The target is the small ribosomal subunit protein bS20 from an Omnitrophica bacterium: MPIKKSALKRMRSDKVRHQSNLSIKNDIKTRVKNLKGLILEKKADQARSALRDVISRLNKAAQKRVMHKNKASRTISRLTKAVSKSGTA

The starting binder is a 119-residue nanobody: QVQLVESGGGLVQAGGSLRLSCAASGSISMIIDMGWYRQAPGKQRELVAAINLFSYADYADSVKGRFTISRDNAKNTVYLQMNSLKPGDTAVYYCNLDDISSVDFEDYWGQGTQVTVSS

The predicted pose of the binder on its target:
């Protein structure tokens, strides 16, 4: 199929953006798994630090429109609540 | 994609019991929260019960002591045991799943199951 030069450029740009979005989402997933592990191991200080990092990544994902702002906000609220309910000093 | 299949709704007399089930299938990665919301005609959808990734349950005040949420992690299924049902519990009950891998979308929602409590 012949593709115009401008269409090829758009196709490559779309692919790069898709791969970047997937990388961002996978990074967040990995960090949430780590947070869950820290809470289960009762490492409260590390869990709070990991939570702050996850929140930063979720906000960045929303800013870059990788994730809808409402979804990011709800996930942050739910993760914060989960850490708070499981946390002891 | 994730699909939520709800079951267990129906018609019951006041004081009776029902058990709702919601099975999640598809590309599930990390469930943050699962739960049940309900919406009666002319009212806003409200939280009934939720269970987080650590199995801690949270309940609306109006159902505490009567409803129990539980989950089966192996089956990605959440249950709502509803006892001592009242006519005010009449609503469409929606299953909700917040999974970290959901892409550009709100949470996953079931189609809803009708619960009708006659006096």

The site is mostly helical and rich in positive charge. One stretch of the target runs from Lys25 to Leu40, a loop supplies Val66 to His68, and another stretch runs from Asn70 to Ser86. Hydrophobic residues such as Ile28, Ile39 and Leu79 lie among the lysines and arginines. All three of the nanobody's binding loops (CDR1, CDR2 and CDR3) touch this surface.

Structures and effects alike are computed here, not measured by experiment. Each mutant changes the incumbent, the best binder so far, and is compared with it. Numbering is sequential along each chain and follows no antibody scheme.

## Mutant 1

Q: How do Asp33Glu and Val103Tyr affect the bound state?

A: They are predicted to stabilise it greatly. In CDR1, Glu33 keeps aspartate's salt bridge to the target's Arg78. In CDR3, valine touched only the target's Lys25, while the larger tyrosine also reaches Met67. The binder's Phe54 picks up the target's Val83 too. The ring's broader coverage may help, but the credit cannot be divided. Both changes enter the incumbent.

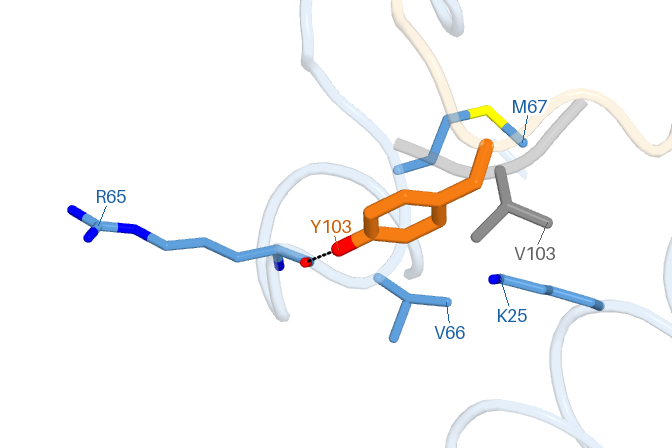
Val103Tyr near the target's Lys25, Val66 and Met67, with the old side chain gray, the new one orange and target residues blue. These views use one predicted model apiece and draw its polar contacts as dashes; a bond that most other predictions lack is treated as absent in the text.

## Mutant 2

Q: What effect do Ser29Gly and Phe54Leu have on binding?

A: A neutral one, by prediction. Glycine gives up serine's hydrogen bond to the target's Lys29. Leu54, in CDR2, keeps the target's Ile39 and Ala82 but exchanges Lys36 and Val83 for Leu40, so the contact stays hydrophobic. Elsewhere, backbone hydrogen bonds to the target's Arg74 and Lys85 disappear, and the binder's Asn96 gains a bond to Arg78. Neither change is kept.

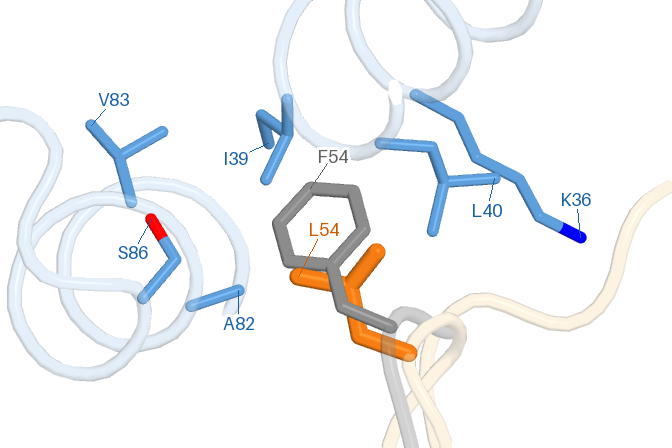
Phe54Leu among the target's Lys36, Ile39, Leu40, Ala82 and Val83.

## Mutant 3

Q: What's the verdict on Glu33Asp, Asp99Tyr and Ser102Tyr?

A: Unfavorable, with much weaker predicted binding. Glu33 paired with the target's Arg78, Asp99's backbone bonded to Lys71, and Ser102 grazed that lysine. The mutant has no reliable modelled placement, so its contacts are unknown. Since the starting binder accommodated Asp33, suspicion leans toward the two bulky CDR3 tyrosines.

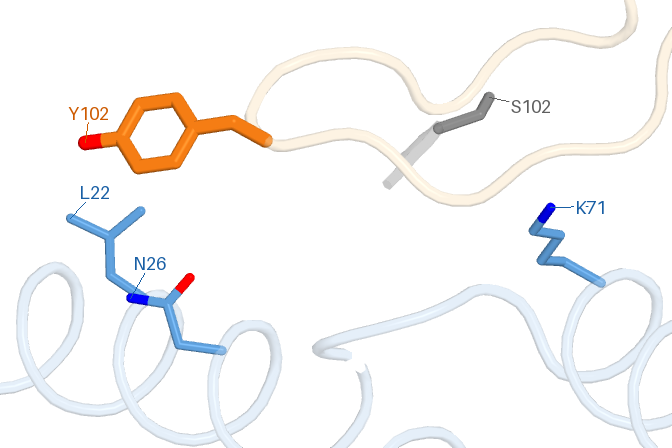
Ser102Tyr, overlaid on the earlier design's pose, near the target's Leu22, Asn26 and Lys71.

## Mutant 4

Q: True or false: relative to the incumbent, Ser29Glu favors binding.

A: False; predicted binding is about the same. Serine hydrogen-bonds to the target's Lys29, whereas glutamate only brushes it despite the opposite charge. That hydrogen bond appears to contribute little, and the incumbent stands.

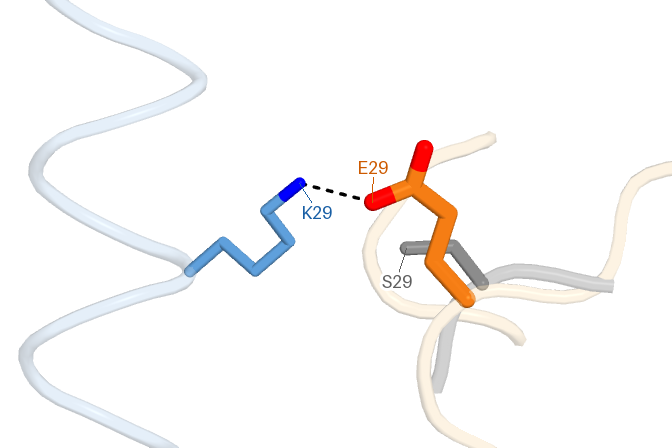
Ser29Glu beside the target's Lys29.

## Mutant 5

Q: Should the variant with Ser29Thr, Met30Tyr and Tyr56Pro bind better or worse than the incumbent?

A: Far worse, according to the prediction. Thr29 leans on the target's Lys29 without serine's hydrogen bond. Tyr30 adds the target's Lys36 to methionine's Val32 and Lys33, while Pro56 keeps Lys85 but loses Ser86. The binder's Leu53 and Phe54 also lose the target's Leu79 and Val83, respectively. Proline's restricted backbone may distort CDR2, though the tyrosine could also be responsible.

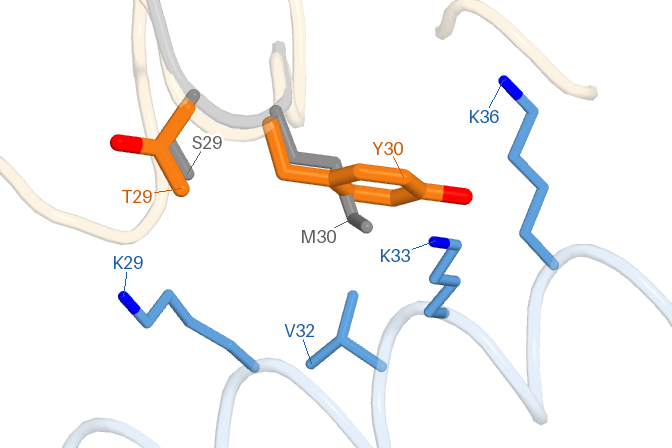
Met30Tyr and Ser29Thr against the target's Lys29, Val32, Lys33 and Lys36.

## Mutant 6

Q: Do Phe54Leu, Ser101Gly and Phe105Gly make a stronger or a weaker candidate?

A: A stronger one, the prediction suggests. Leu54 trades the target's Val83 for Leu40 while retaining Lys36, Ile39 and Ala82. Position 101 has no consistent contact before or after. Gly105 loses the ring's contact with the target's His68 but keeps the backbone hydrogen bond to Arg74. Leu54 brought no gain alongside Gly29, so the glycines in CDR3 may be helping that loop settle. All three changes carry forward.

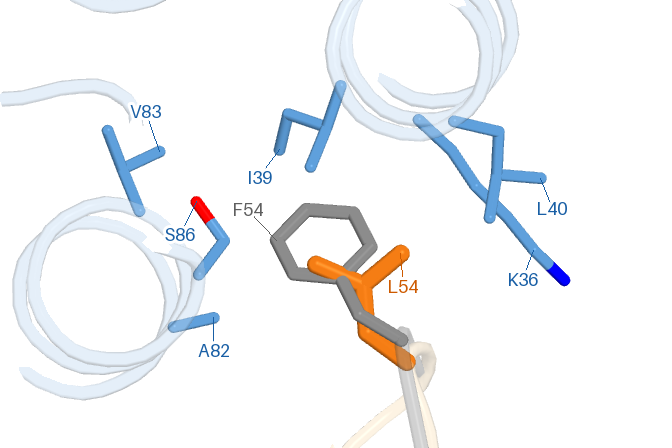
Phe54Leu beside the target's Lys36, Ile39, Leu40 and Ala82.

## Mutant 7

Q: How would you characterise the impact of Glu33Trp on the bound state?

A: It is strongly destabilising in the model, which finds no dependable pose. Glutamate lay against the target's Arg78 and formed a salt bridge with it. Tryptophan removes the charge and adds a large, rigid ring. This lone change shows that position 33 matters, although lost charge and crowding are both plausible causes.

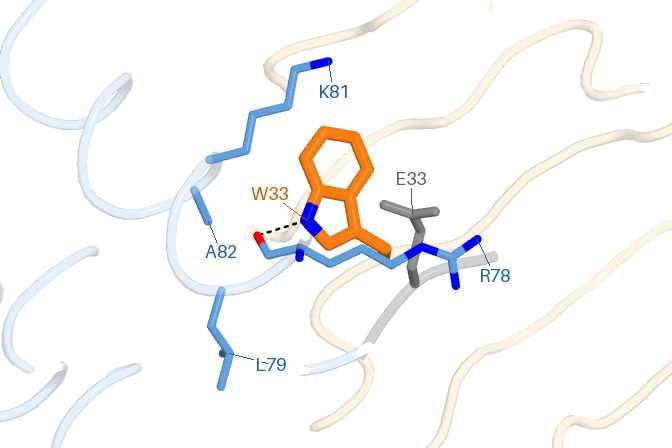
Glu33Trp near the target's Arg78, Leu79, Lys81 and Ala82.

## Mutant 8

Q: Characterise the effect of Tyr56His on binding.

A: Neutral: predicted binding hardly moves. Tyrosine rests against the target's Lys85 and Ser86, and the smaller histidine keeps only Ser86. The ring's contact with the lysine seems dispensable. Tyr56 stays in the incumbent.

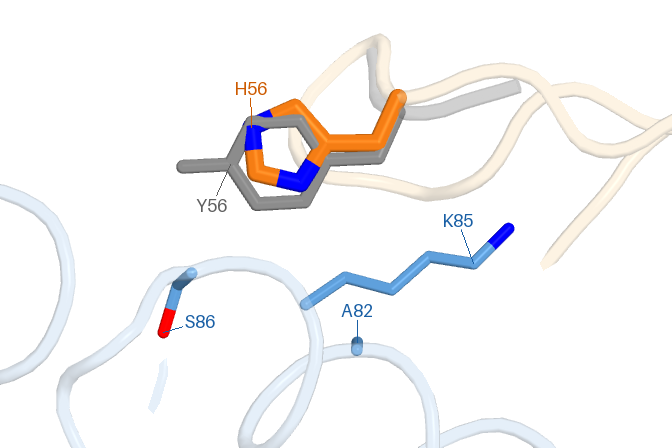
Tyr56His near the target's Ala82, Lys85 and Ser86.

## Mutant 9

Q: What's the binding verdict on Ala57Asp and Asp58Met?

A: No real change is predicted. Position 57 bonds to the target's Lys85 through its backbone, which either residue can do. Met58 replaces salt bridges to the target's Lys81 and Lys85 with a nonpolar contact to Lys81. Those bridges may be worth little, or the new charge next door may compensate. Neither change is adopted.

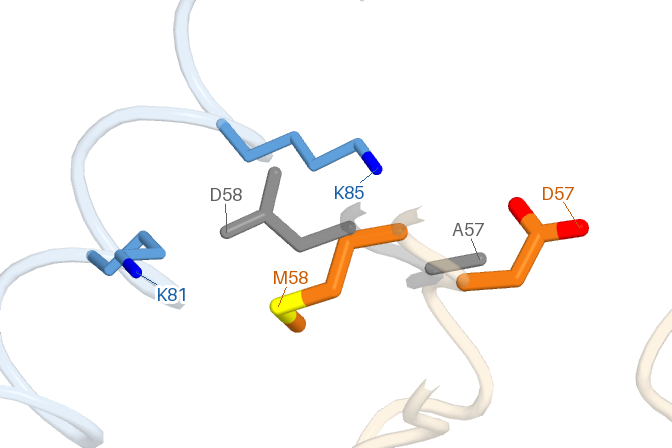
Asp58Met and Ala57Asp beside the target's Lys81 and Lys85.

## Mutant 10

Q: True or false: Ile32Leu, Asp99Ile and Gly105Phe together favor binding.

A: False; they are predicted to disfavor it heavily. Ile32 nestled against the target's Arg78 and Leu79, but leucine meets Thr75 instead. Ile99 preserves the backbone bond to the target's Lys71, without aspartate's charge. Phe105 loses the bond to Arg74 and contacts the target's Lys25, Ile28, Met67 and Lys71, while the binder's Ile100 and Tyr103 lose Ile28 and Lys25, respectively. The ring may be displacing its neighbors, but any of the three changes could contribute.

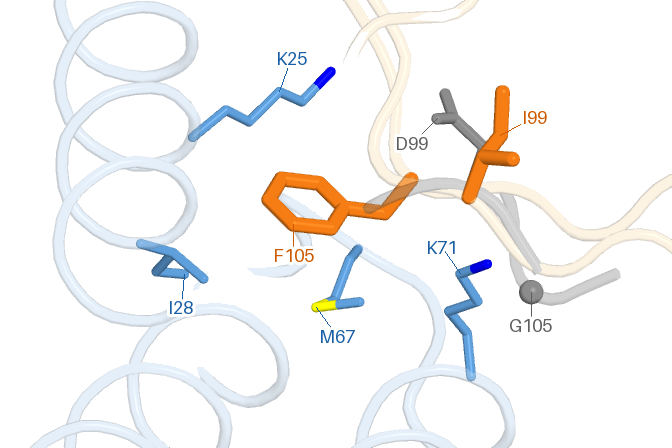
Gly105Phe and Asp99Ile near the target's Lys25, Ile28, Met67 and Lys71, with the old binder overlaid on the new pose.

## Mutant 11

Q: Should the Ile32Arg and Asp99Thr variant bind better or worse than the incumbent?

A: It is expected to bind much worse, and cannot be placed with confidence. Arginine brings positive charge to where isoleucine met the target's Arg78 and Leu79, and threonine removes a negative charge near Lys71. Both plausibly suit this basic surface poorly, though their effects are not separated.

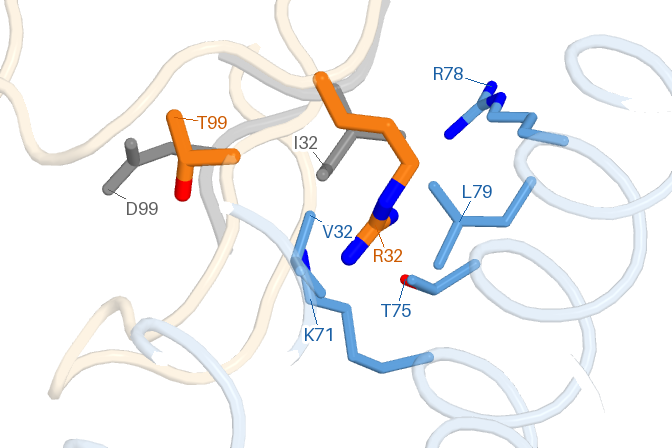
Ile32Arg and Asp99Thr, overlaid on the earlier design's pose, near the target's Lys71, Thr75, Arg78 and Leu79.

## Mutant 12

Q: Is the Leu53Phe and Ser102Ile variant a stronger or a weaker candidate?

A: Neither; it is modelled as equivalent. Phe53 adds the target's Ala82 to leucine's Lys36 and Leu79, and Ile102 sits against the Lys71 that serine only skimmed. The binder's Met30 loses the target's Lys29. The extra hydrophobic bulk appears to fit without a net benefit, so it is left out.

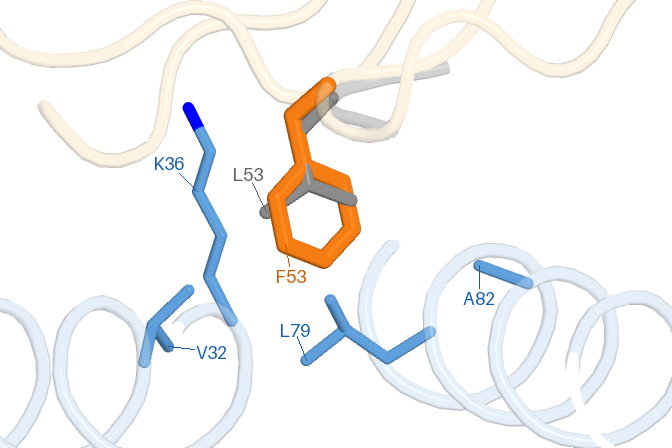
Leu53Phe among the target's Val32, Lys36, Leu79 and Ala82.

## Mutant 13

Q: What do Ile32Tyr, Ala57Asp and Gly105Trp do to the bound state?

A: They are predicted to destabilise it severely. No trustworthy pose emerges to show what replaces Ile32's contacts with the target's Arg78 and Leu79, or the backbone bonds from 57 to Lys85 and from 105 to Arg74. Asp57 was tolerated in mutant 9, making the two large aromatics the likelier causes.

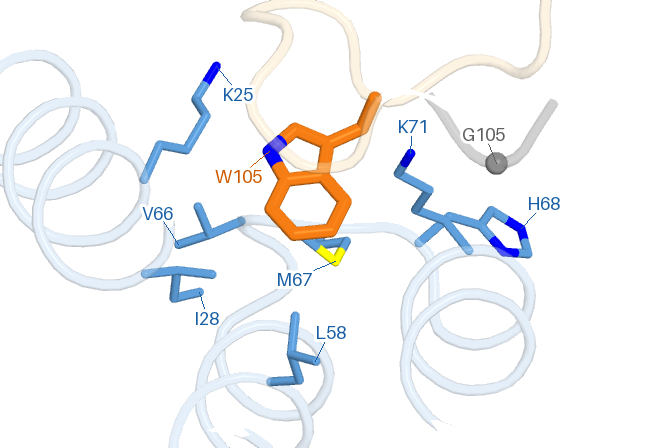
Gly105Trp, overlaid on the earlier design's pose, near the target's Lys25, Ile28, Met67, His68 and Lys71.

## Mutant 14

Q: What is the effect of Ser102Glu and Tyr103Asp on binding?

A: Little or none is predicted. Tyr103 touched the target's Lys25, Val66 and Met67 and bonded backbone to backbone with His68; aspartate merely grazes Lys25. Glu102 leaves the target's Lys71 and bonds to Lys25 through its backbone. The binder's Asp104 takes over the Val66 and His68 contacts, while Gly105 loses its bond to the target's Arg74. CDR3 apparently rearranges enough to break even, and the incumbent remains.

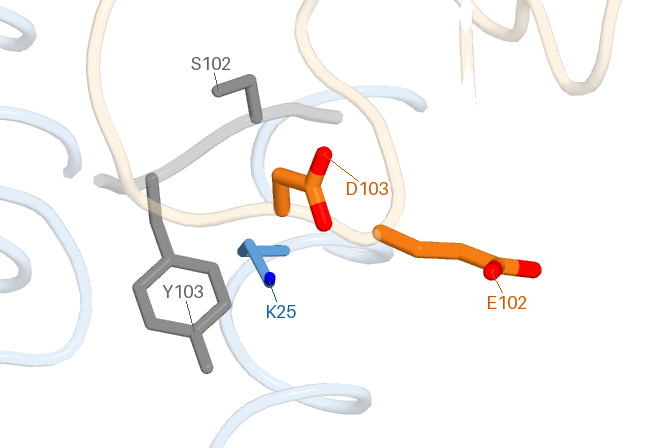
Tyr103Asp and Ser102Glu near the target's Lys25, with the old binder overlaid on the new pose.

## Mutant 15

Q: What's the verdict on Leu54Phe and Tyr56Gln?

A: Predicted binding is much as before. Phe54 gains the target's Leu35 and Leu79 and loses Leu40. Gln56 swaps tyrosine's contacts with Lys85 and Ser86 for hydrogen bonds to the target's Ser86 and the backbone of Ala82. The binder's Ile32 and Leu53 both lose Leu79, so contacts seem mainly to be redistributed. Neither change is retained.

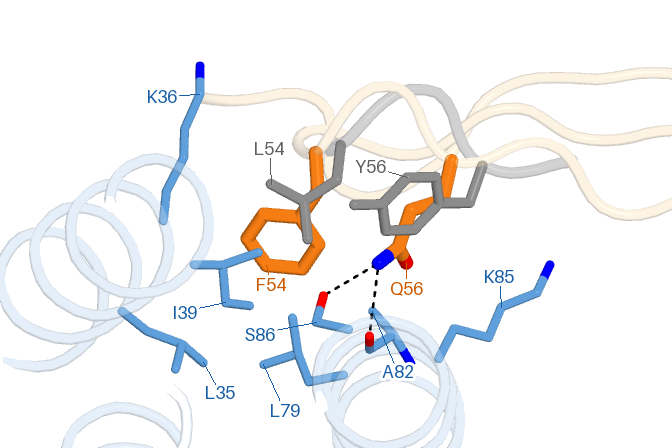
Leu54Phe and Tyr56Gln near the target's Leu35, Ile39, Leu79, Ala82 and Ser86.

## Mutant 16

Q: True or false: relative to the incumbent, Asp104Gly favors binding.

A: True, by prediction. Aspartate only brushes the target's His68, and glycine only brushes His68 and Lys71, so the contacts don't explain the gain. Glycine may permit a backbone shape that seats CDR3 more comfortably. Gly104 joins the incumbent.

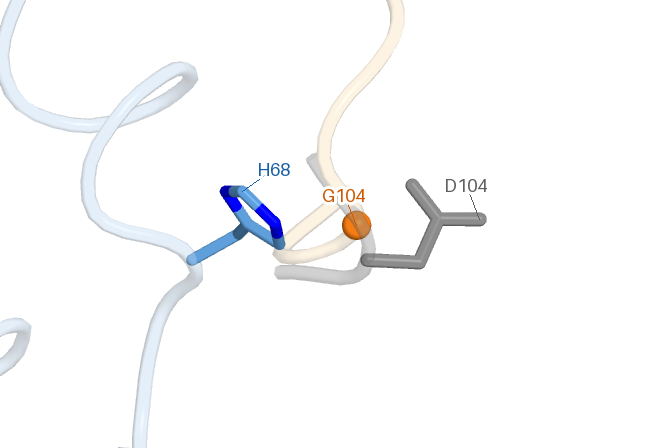
Asp104Gly beside the target's His68.

## Mutant 17

Q: Should the Ser29Glu and Gly105Phe variant bind better or worse than the incumbent?

A: Worse, in the prediction. Glu29 turns serine's hydrogen bond with the target's Lys29 into a salt bridge. Phe105 settles against the target's Val66, Met67 and His68 but loses the backbone bond to Arg74. The binder's Tyr103 also loses its backbone bond to His68, and new hydrogen bonds from Asn96 and Asp98 evidently don't compensate. Glu29 was neutral earlier, which points toward Phe105.

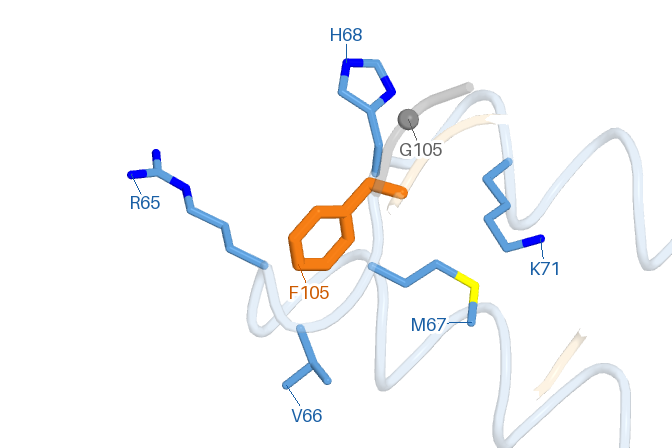
Gly105Phe near the target's Val66, Met67 and His68, with the old binder overlaid on the new pose.

## Mutant 18

Q: Does Gly105Phe alone make a stronger or a weaker candidate?

A: A weaker one, as modelled. The backbone bond to the target's Arg74 goes, and the ring scarcely meets Lys71. The binder's Asp98 gains a hydrogen bond to the target's Thr75, and Asp107 a salt bridge to Lys71, without making up the difference. Phe105 could hold the Arg74 bond in an earlier incumbent, so the penalty probably reflects how this glycine-rich version of the loop sits.

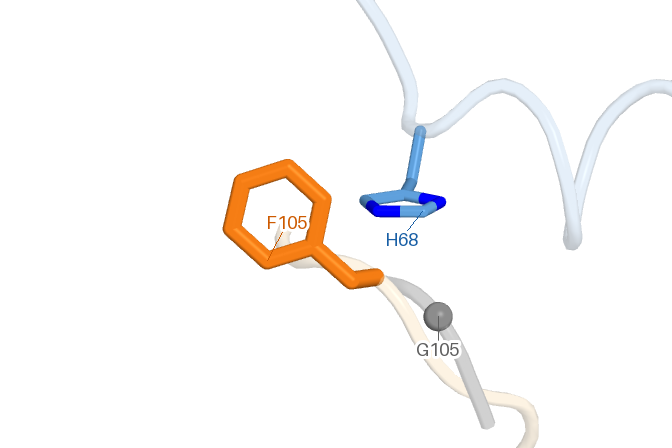
Gly105Phe beside the target's His68.

## What this target wants

The best design is mutant 16, carrying Asp33Glu, Phe54Leu, Ser101Gly, Val103Tyr, Asp104Gly and Phe105Gly. It is predicted to bind far better than the starting nanobody, with a confidently modelled interface.

Its sequence is: QVQLVESGGGLVQAGGSLRLSCAASGSISMIIEMGWYRQAPGKQRELVAAINLLSYADYADSVKGRFTISRDNAKNTVYLQMNSLKPGDTAVYYCNLDDIGSYGGEDYWGQGTQVTVSS

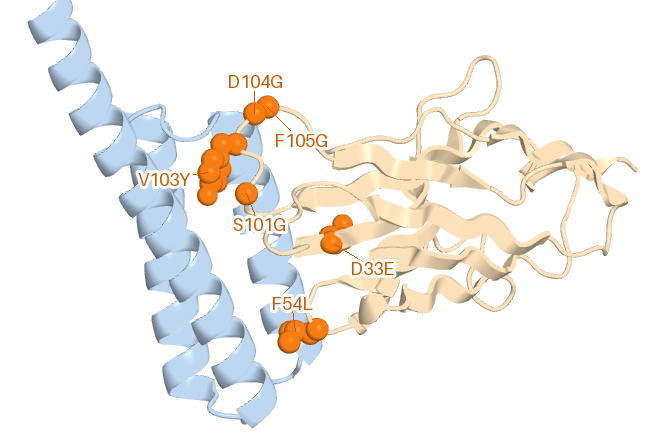
The final complex, with the target pale blue, the binder pale orange and side chains that differ from the start shown as orange spheres.

The predictions favor acidic side chains around the target's Arg78. The binder's Glu33, Asp98 and Asp107 all pair with it, and the latter two also reach Lys71 and Arg74, respectively. Of these three positions only 33 is varied, and tryptophan there is very costly.

They also favor hydrophobic contact along the helices: the binder's Ile32 against the target's Arg78 and Leu79, Ile100 against Ile28, and leucine or phenylalanine at 53 and 54 around Lys36, Ile39 and Ala82. Ile32 and Asp99 look worth keeping, since every mutant that replaces either fares far worse, though always with other changes present.

In CDR3, the predictions favor glycine at 104 and 105, each supported by a single-change comparison. Tyr103 covers the target's Lys25 and Met67, but a rearranged loop can manage without it. Binder positions 29, 56, 57, 58 and 102 accept several substitutions with no net gain.

The things to avoid, on these predictions, are large rings at 33 and 105 and, less certainly, bulk or positive charge at 32 and the combination containing Tyr30 and Pro56. A new contact is no assurance of progress here, because it often comes at a neighbor's expense.